User: The target is a transcription initiation protein from Microbacteriaceae, possibly just one domain of it, and the binder is a 74-residue minibinder.

Target sequence: MTHYLISFPSEAMVLSEEDFAIVVDTSHDVVREMRDAGVLVFAGGIDEGTPPVRVGADNAVSTGTYPQTVGLTGGFTVIDVATREEAVQWAARVAAGCRCTQELRAFHPDDLSRP

Starting binder: GVYVETKKWKYLVLNLEKEEDRKIFKEVLEEIAKSEVEIIDDAVRFKKGNYLVIVRAQIIRGKTYVVVRWRLLN

Here is the predicted structure of the unmutated complex.
Amino acid sequence: MTHYLISFPSEAMVLSEEDFAIVVDTSHDVVREMRDAGVLVFAGGIDEGTPPVRVGADNAVSTGTYPQTVGLTGGFTVIDVATREEAVQWAARVAAGCRCTQELRAFHPDDLSRP
Amino acid sequence: GVYVETKKWKYLVLNLEKEEDRKIFKEVLEEIAKSEVEIIDDAVRFKKGNYLVIVRAQIIRGKTYVVVRWRLLN
Repeated sequence: MTHYLISFPSEAMVLSEEDFAIVVDTSHDVVREMRDAGVLVFAGGIDEGTPPVRVGADNAVSTGTYPQTVGLTGGFTVIDVATREEAVQWAARVAAGCRCTQELRAFHPDDLSRP
Repeated sequence: GVYVETKKWKYLVLNLEKEEDRKIFKEVLEEIAKSEVEIIDDAVRFKKGNYLVIVRAQIIRGKTYVVVRWRLLN
């Protein structure tokens, strides 16, 4: 069993506001399918209305992101599946529901990350 | 409104900034009021004839949209 990250940046989803409203339903249908199949760990969209901050070990807070993560926006889904082939199949279903190509990344196994 | 079909569902998207869409939304609300409704995941679900109807509202960039989706019951 491995955790996989399925994600896309907001810029990858190019839709009219009306089509976006539909994609909210079709993407949530896929999330429900993941939950019903028992593979869903988390799904969420970044709240772009809340600007990101960097937080230091001393609790210092500064506005903005690292330069490399300025585009770390959009939707994120974490699943727990037995094989990469299963993860690809779920990512393809998410891509259909969101109407945009999904990035797929694997997490290292870590017992502390168990639900 | 904007009409779209997928394999399973038909969609009508209402932009409540448009008067035409507000008129249609009023008709949708009247239909909801006559129906036995179920609230699931911030949506209203009910039957109309042979159709399952689901209605949901959302805000996109400060505008209110209502998504009406329906499919045949089988």

Where do they meet?

Model: The site is mostly helical. It includes the target's acidic E17, E18, D25 and D29, its nonpolar F20, A21, I22 and V24, and its basic R32. The binder faces it mainly with β-strands. All structures and binding effects here are model predictions, and experiments might show something different.

User: What does Y to R at position 65 of the binder do?

Model: It is predicted to impair binding. The binder's Y65, on strand 6, hydrogen-bonds to the target's E17 and rests against E17 and E18. Arginine might seem suited to those acids, but the complex cannot be modelled reliably, suggesting that charge does not replace the ring's fit.

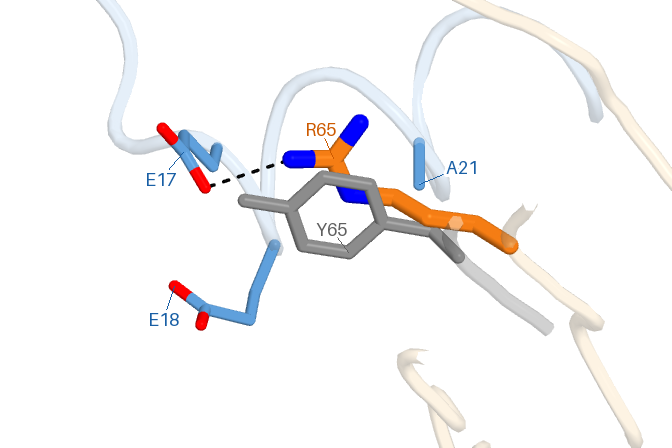
Y to R at position 65 near the target's E17, E18 and A21, with the old side chain gray, the new one orange and target residues blue. Dashes in these pictures mark polar contacts in a single prediction; the text counts only contacts that most of the models share.

User: And I to F at position 60?

Model: Predicted binding is much weaker. On strand 5, I60 nestles against the target's E17, F20 and A21. With phenylalanine the binder's placement becomes uncertain, perhaps because the ring is too large for this spot.

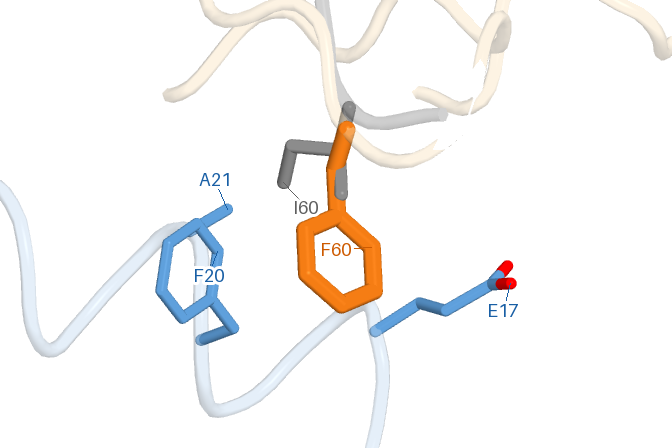
I to F at position 60, with the target's E17, F20 and A21.

User: How does Y to R at position 11 fare?

Model: It is computed to be strongly unfavorable. Y11, on strand 2, lies against the target's I22. A charged side chain is probably a poor cover for that nonpolar surface, and no dependable binding arrangement emerges.

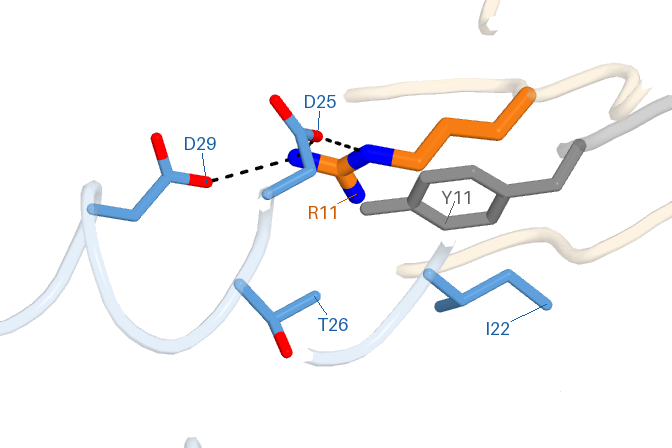
Y to R at position 11, beside the target's I22, D25, T26 and D29.

User: What about Y to H at position 65?

Model: Predicted binding is weaker. Histidine only grazes the target's E17, giving up tyrosine's hydrogen bond and its contact with E18. The smaller ring probably lacks the reach.

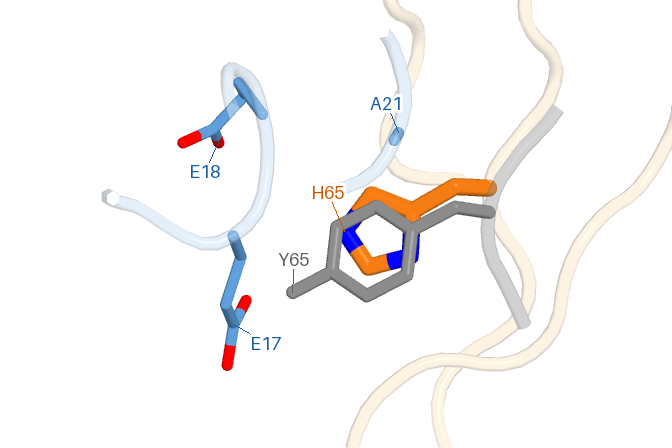
Y to H at position 65, with the target's E17, E18 and A21.

User: What happens with R to L at position 69?

Model: This substitution is predicted to impair binding severely. R69, on strand 6, leans on the target's D25 and forms a salt bridge with D29, although it also sits near the like-charged R32. Leucine leaves the complex poorly defined, so the attraction seems to matter more than the repulsion.

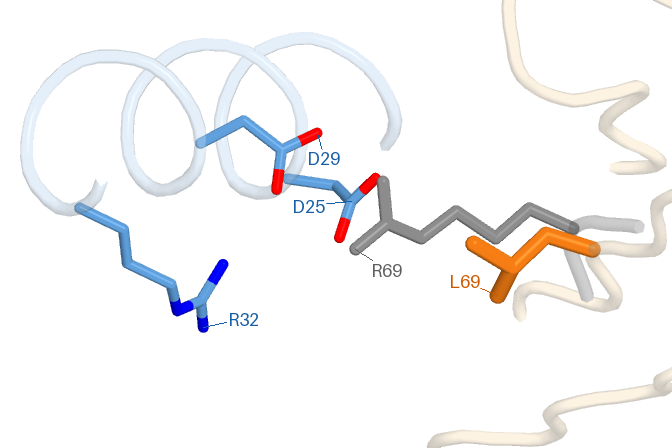
R to L at position 69, near the target's D25, D29 and R32.

User: And V to Y at position 67?

Model: The computed effect is very unfavorable. V67, on strand 6, meets the target's A21. An alanine lets a partner approach closely, so tyrosine may hold the two surfaces apart. The model finds no convincing fit.

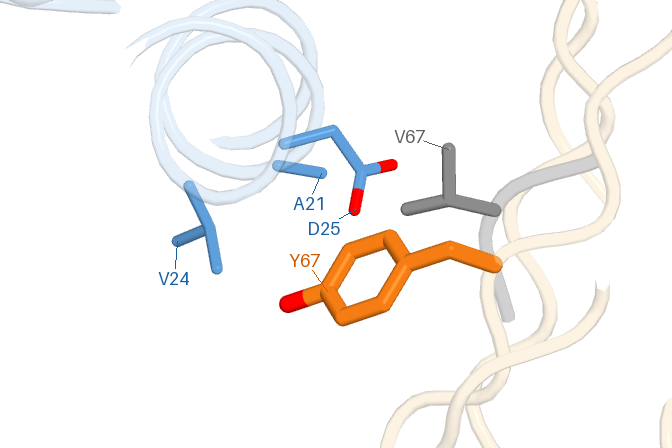
V to Y at position 67, with the target's A21, V24 and D25.

User: What does I to T at position 54 do?

Model: It is predicted to improve binding, and this design becomes the parent sequence, the one that further substitutions build on. Neither residue at this strand 5 position touches the target consistently, so contacts do not explain the gain.

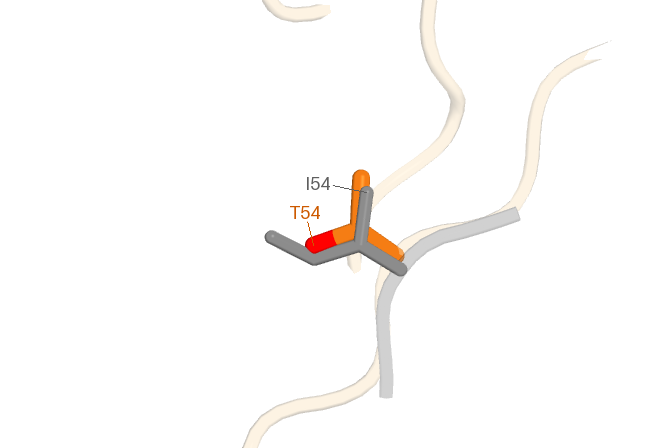
I to T at position 54, with no target residue close enough to draw.

User: How about D to G at position 42 together with I to V at position 60?

Model: Predicted binding is stronger, and both substitutions join the parent sequence. The loop residue D42 only brushes the target's R32, and glycine has no steady contact. V60 still meets the target's E17 and F20 but no longer A21. Glycine may free the loop, or valine may fit more comfortably, but their effects cannot be separated.

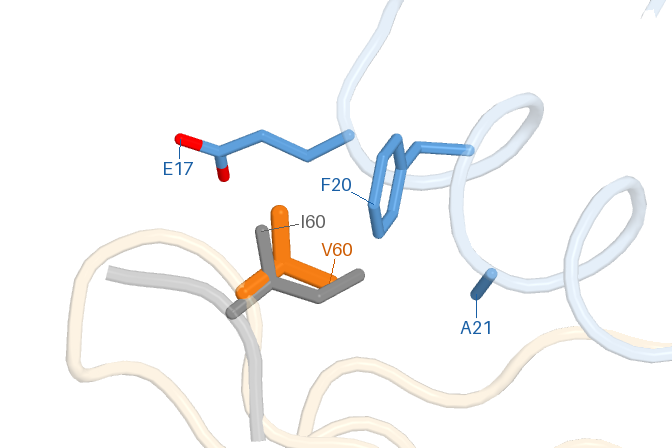
I to V at position 60, beside the target's E17, F20 and A21.

User: And R to H at position 61?

Model: Predicted binding is essentially unchanged, so the parent sequence keeps R61. This loop arginine lies along the target's E17 and forms a salt bridge with it. Histidine offers E17 a hydrogen bond instead, which appears to serve about as well.

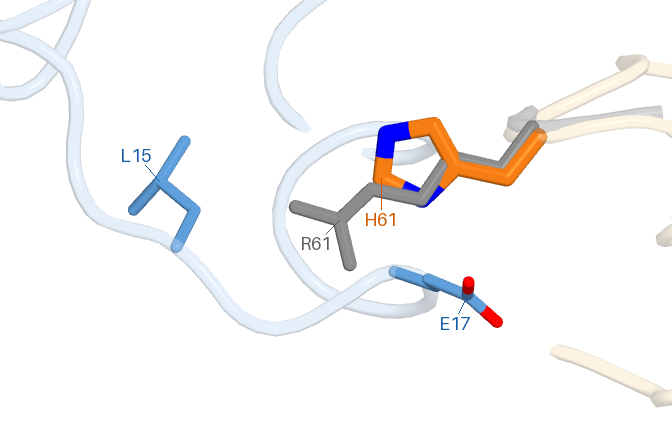
R to H at position 61, with the target's L15 and E17.

User: What about K to P at position 63?

Model: It is computed to be highly unfavorable. K63, on strand 6, touches the target's E17 and pairs with its charge. Proline removes that salt bridge and a backbone NH, which could also distort the strand. Either might explain why the binder has no clear placement.

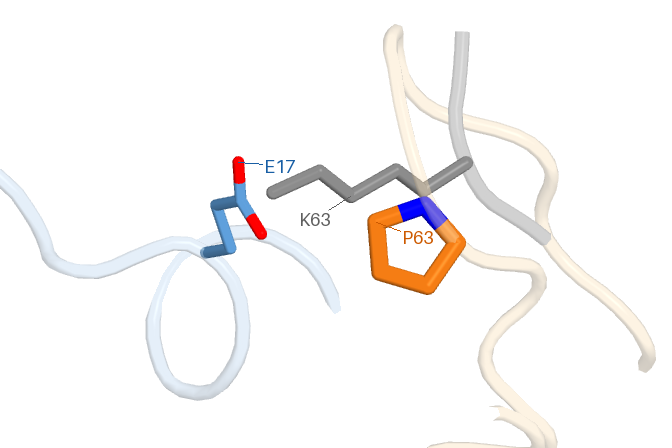
K to P at position 63, next to the target's E17.

User: What comes of Y to F at position 11 with R to A at position 56?

Model: Together they are predicted to impair binding greatly, leaving no trustworthy complex. In the parent sequence, Y11 touches the target's I22 and D25. R56, on strand 5, hydrogen-bonds to the backbone of the target's A21, lies against V24 and D25, and forms a salt bridge with D25. Alanine sacrifices far more chemistry than phenylalanine does, but neither substitution is isolated here.

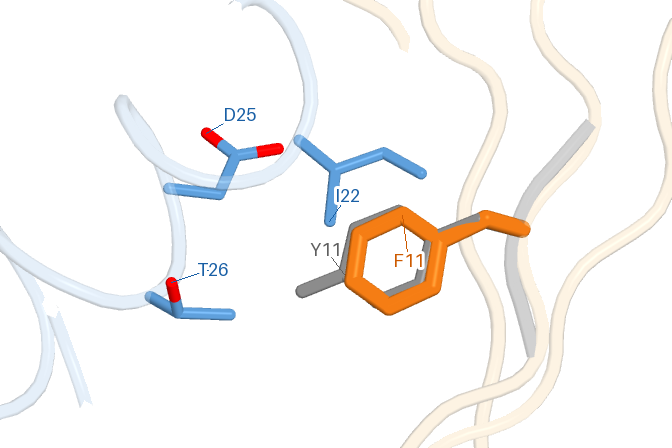
Y to F at position 11, laid onto the earlier design's pose, with the target's I22, D25 and T26.

User: And R to W at position 45?

Model: This is computed to be favorable, and W45 enters the parent sequence. R45, on strand 4, has no lasting target contact, whereas tryptophan settles against the target's R32. Aromatic rings suit arginine's flat, charged end, which may explain the gain.

Other contacts shift too. The binder's D41, already paired with the target's R32, adds a salt bridge to R35, and the binder's R69 adds one to D25. Meanwhile, the binder's R56 comes near the like-charged R32, its R56 and Q58 let go of the target's A21, and its Y11 leaves D25.

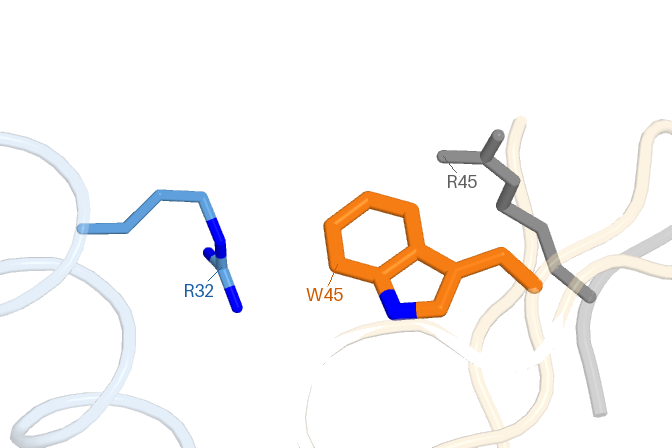
R to W at position 45, with the target's R32.

User: What does V to P at position 37 do?

Model: Predicted binding stays about the same, and the substitution is not kept. Neither residue makes steady contact with the target, and this loop seems to accommodate proline.

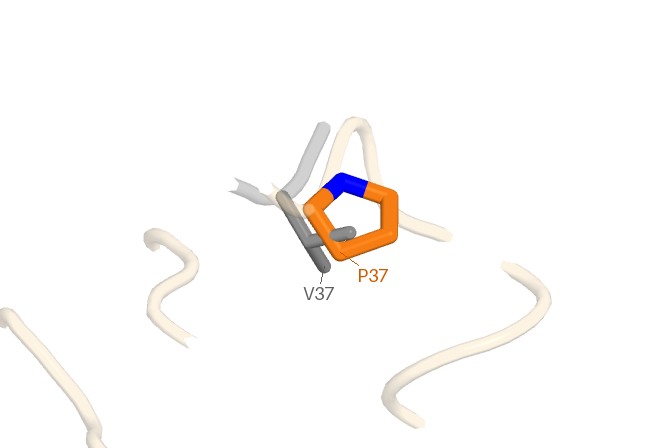
V to P at position 37, with no target residue near enough to show.

User: How about R to E at position 69?

Model: Predicted binding is far weaker, and the complex becomes uncertain. R69 now bridges the target's D25 and D29. Glutamate would put a negative charge beside those acids, probably outweighing any attraction to the target's R32.

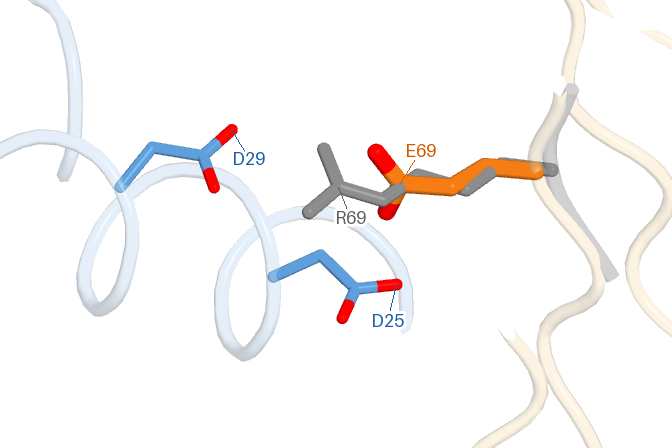
R to E at position 69, laid onto the earlier design's pose, with the target's D25 and D29.

User: And Y to W at position 11 plus R to E at position 56?

Model: The pair is computed to be strongly unfavorable, with no reliable arrangement. Tryptophan may crowd the target's I22, where Y11 rests, while glutamate would replace R56's salt bridge to the target's D25 with repulsion. Either or both could be responsible.

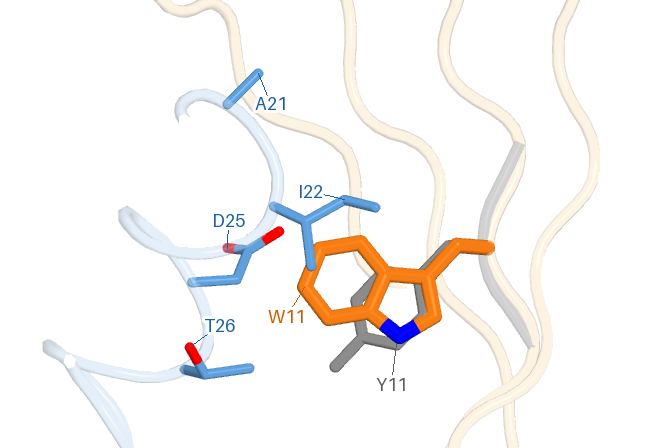
Y to W at position 11, laid onto the earlier design's pose, with the target's A21, I22, D25 and T26.

User: What about V to I at position 67?

Model: It is predicted to impair binding sharply. Isoleucine still touches the target's A21. The binder's R56 and Q58 regain contact with A21 and its Y11 with D25, and R56 moves away from the target's R32, but the binder's D41 loses its bridge to R35. These shifts do not clearly explain so large a drop, though the tyrosine result also suggests little room beyond valine.

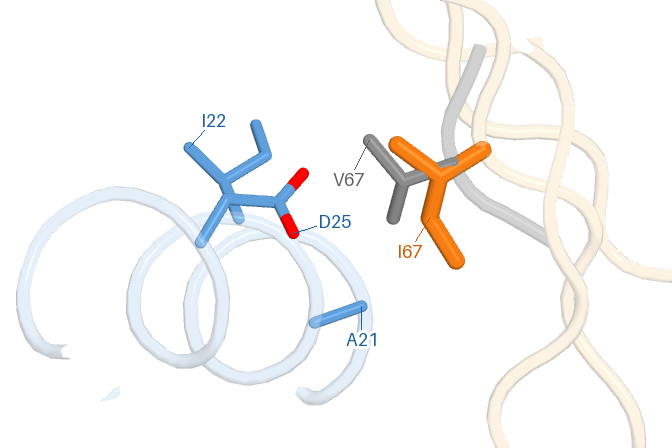
V to I at position 67, near the target's A21, I22 and D25.

User: What happens with V to K at position 4 and R to K at position 69?

Model: Predicted binding is much weaker. On strand 1, K4 keeps valine's contact with the target's I22 and adds a salt bridge to D19. K69 still bridges the target's D25 and D29. The binder's Y11, D41 and V60 gain contacts with the target's D25, R32 and A21 respectively, while its R56 loses V24. Charge beside I22 may be costly, or lysine may replace arginine poorly, but the contacts do not settle it.

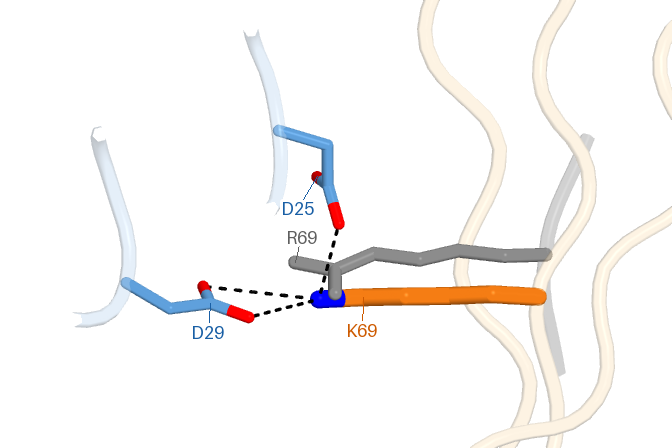
R to K at position 69, with the target's D25 and D29.

User: And R to F at position 56 with R to Y at position 61?

Model: The computed effect is severely unfavorable, and the binder's position is unresolved. Neither ring can form the salt bridges that R56 makes with the target's D25 and R61 with E17. Since position 61 tolerates histidine, position 56 is the likelier cause, though tyrosine could contribute.

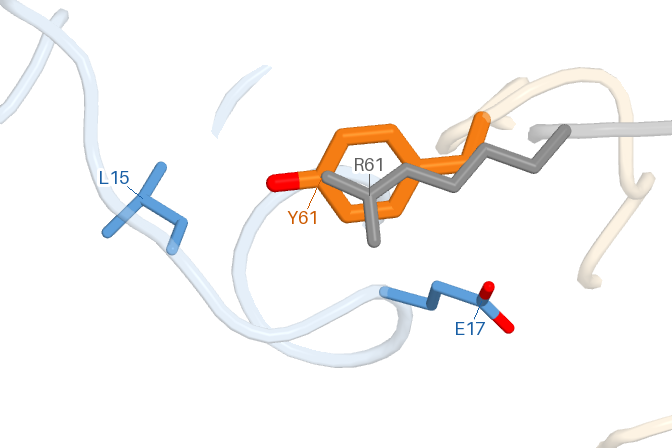
R to Y at position 61, laid onto the earlier design's pose, with the target's L15 and E17.

User: What does R to Q at position 56 do?

Model: It is predicted to impair binding heavily, with no credible complex. R56 lies across the target's V24 and pairs with D25. Glutamine is polar but shorter and uncharged, so arginine's reach and charge appear to outweigh any repulsion from the target's R32.

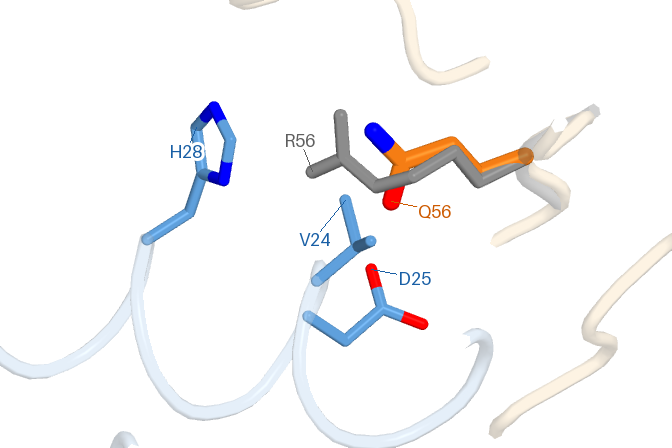
R to Q at position 56, beside the target's V24, D25 and H28.

User: Which design is best overall?

Model: It carries D to G at position 42, R to W at position 45, I to T at position 54 and I to V at position 60. Its predicted binding is far stronger than the starting binder's, and its interface is modelled with confidence.

Final binder: GVYVETKKWKYLVLNLEKEEDRKIFKEVLEEIAKSEVEIIDGAVWFKKGNYLVTVRAQIVRGKTYVVVRWRLLN

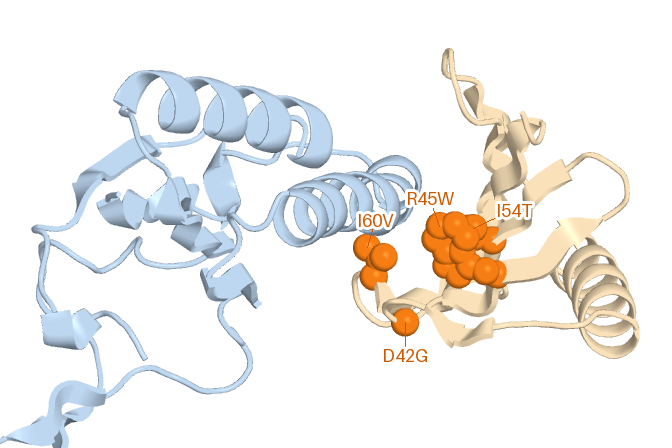
The whole final complex, with the target pale blue, the binder pale orange and side chains that differ from the start as orange spheres.

User: So what does this target want from a binder?

Model: The predictions favor arginines at binder positions 56 and 69, facing the target's D25 and D29. Around the target's E17, they favor the binder's Y65 and K63, with arginine or histidine at position 61. At the target's basic end, they favor the binder's W45 against R32, while its D41 pairs with R32 and R35.

The nonpolar stretch appears to want a close fit, with valines at binder positions 60 and 67 against the target's F20 and A21. The binder's V4, Y11 and V13 cover the target's I22, though only Y11 is substituted on its own.

The predictions argue against neutral or acidic residues at binder positions 56 and 69, a bulky ring at 60, anything larger than valine at 67, proline at 63 and positive charge against the target's I22.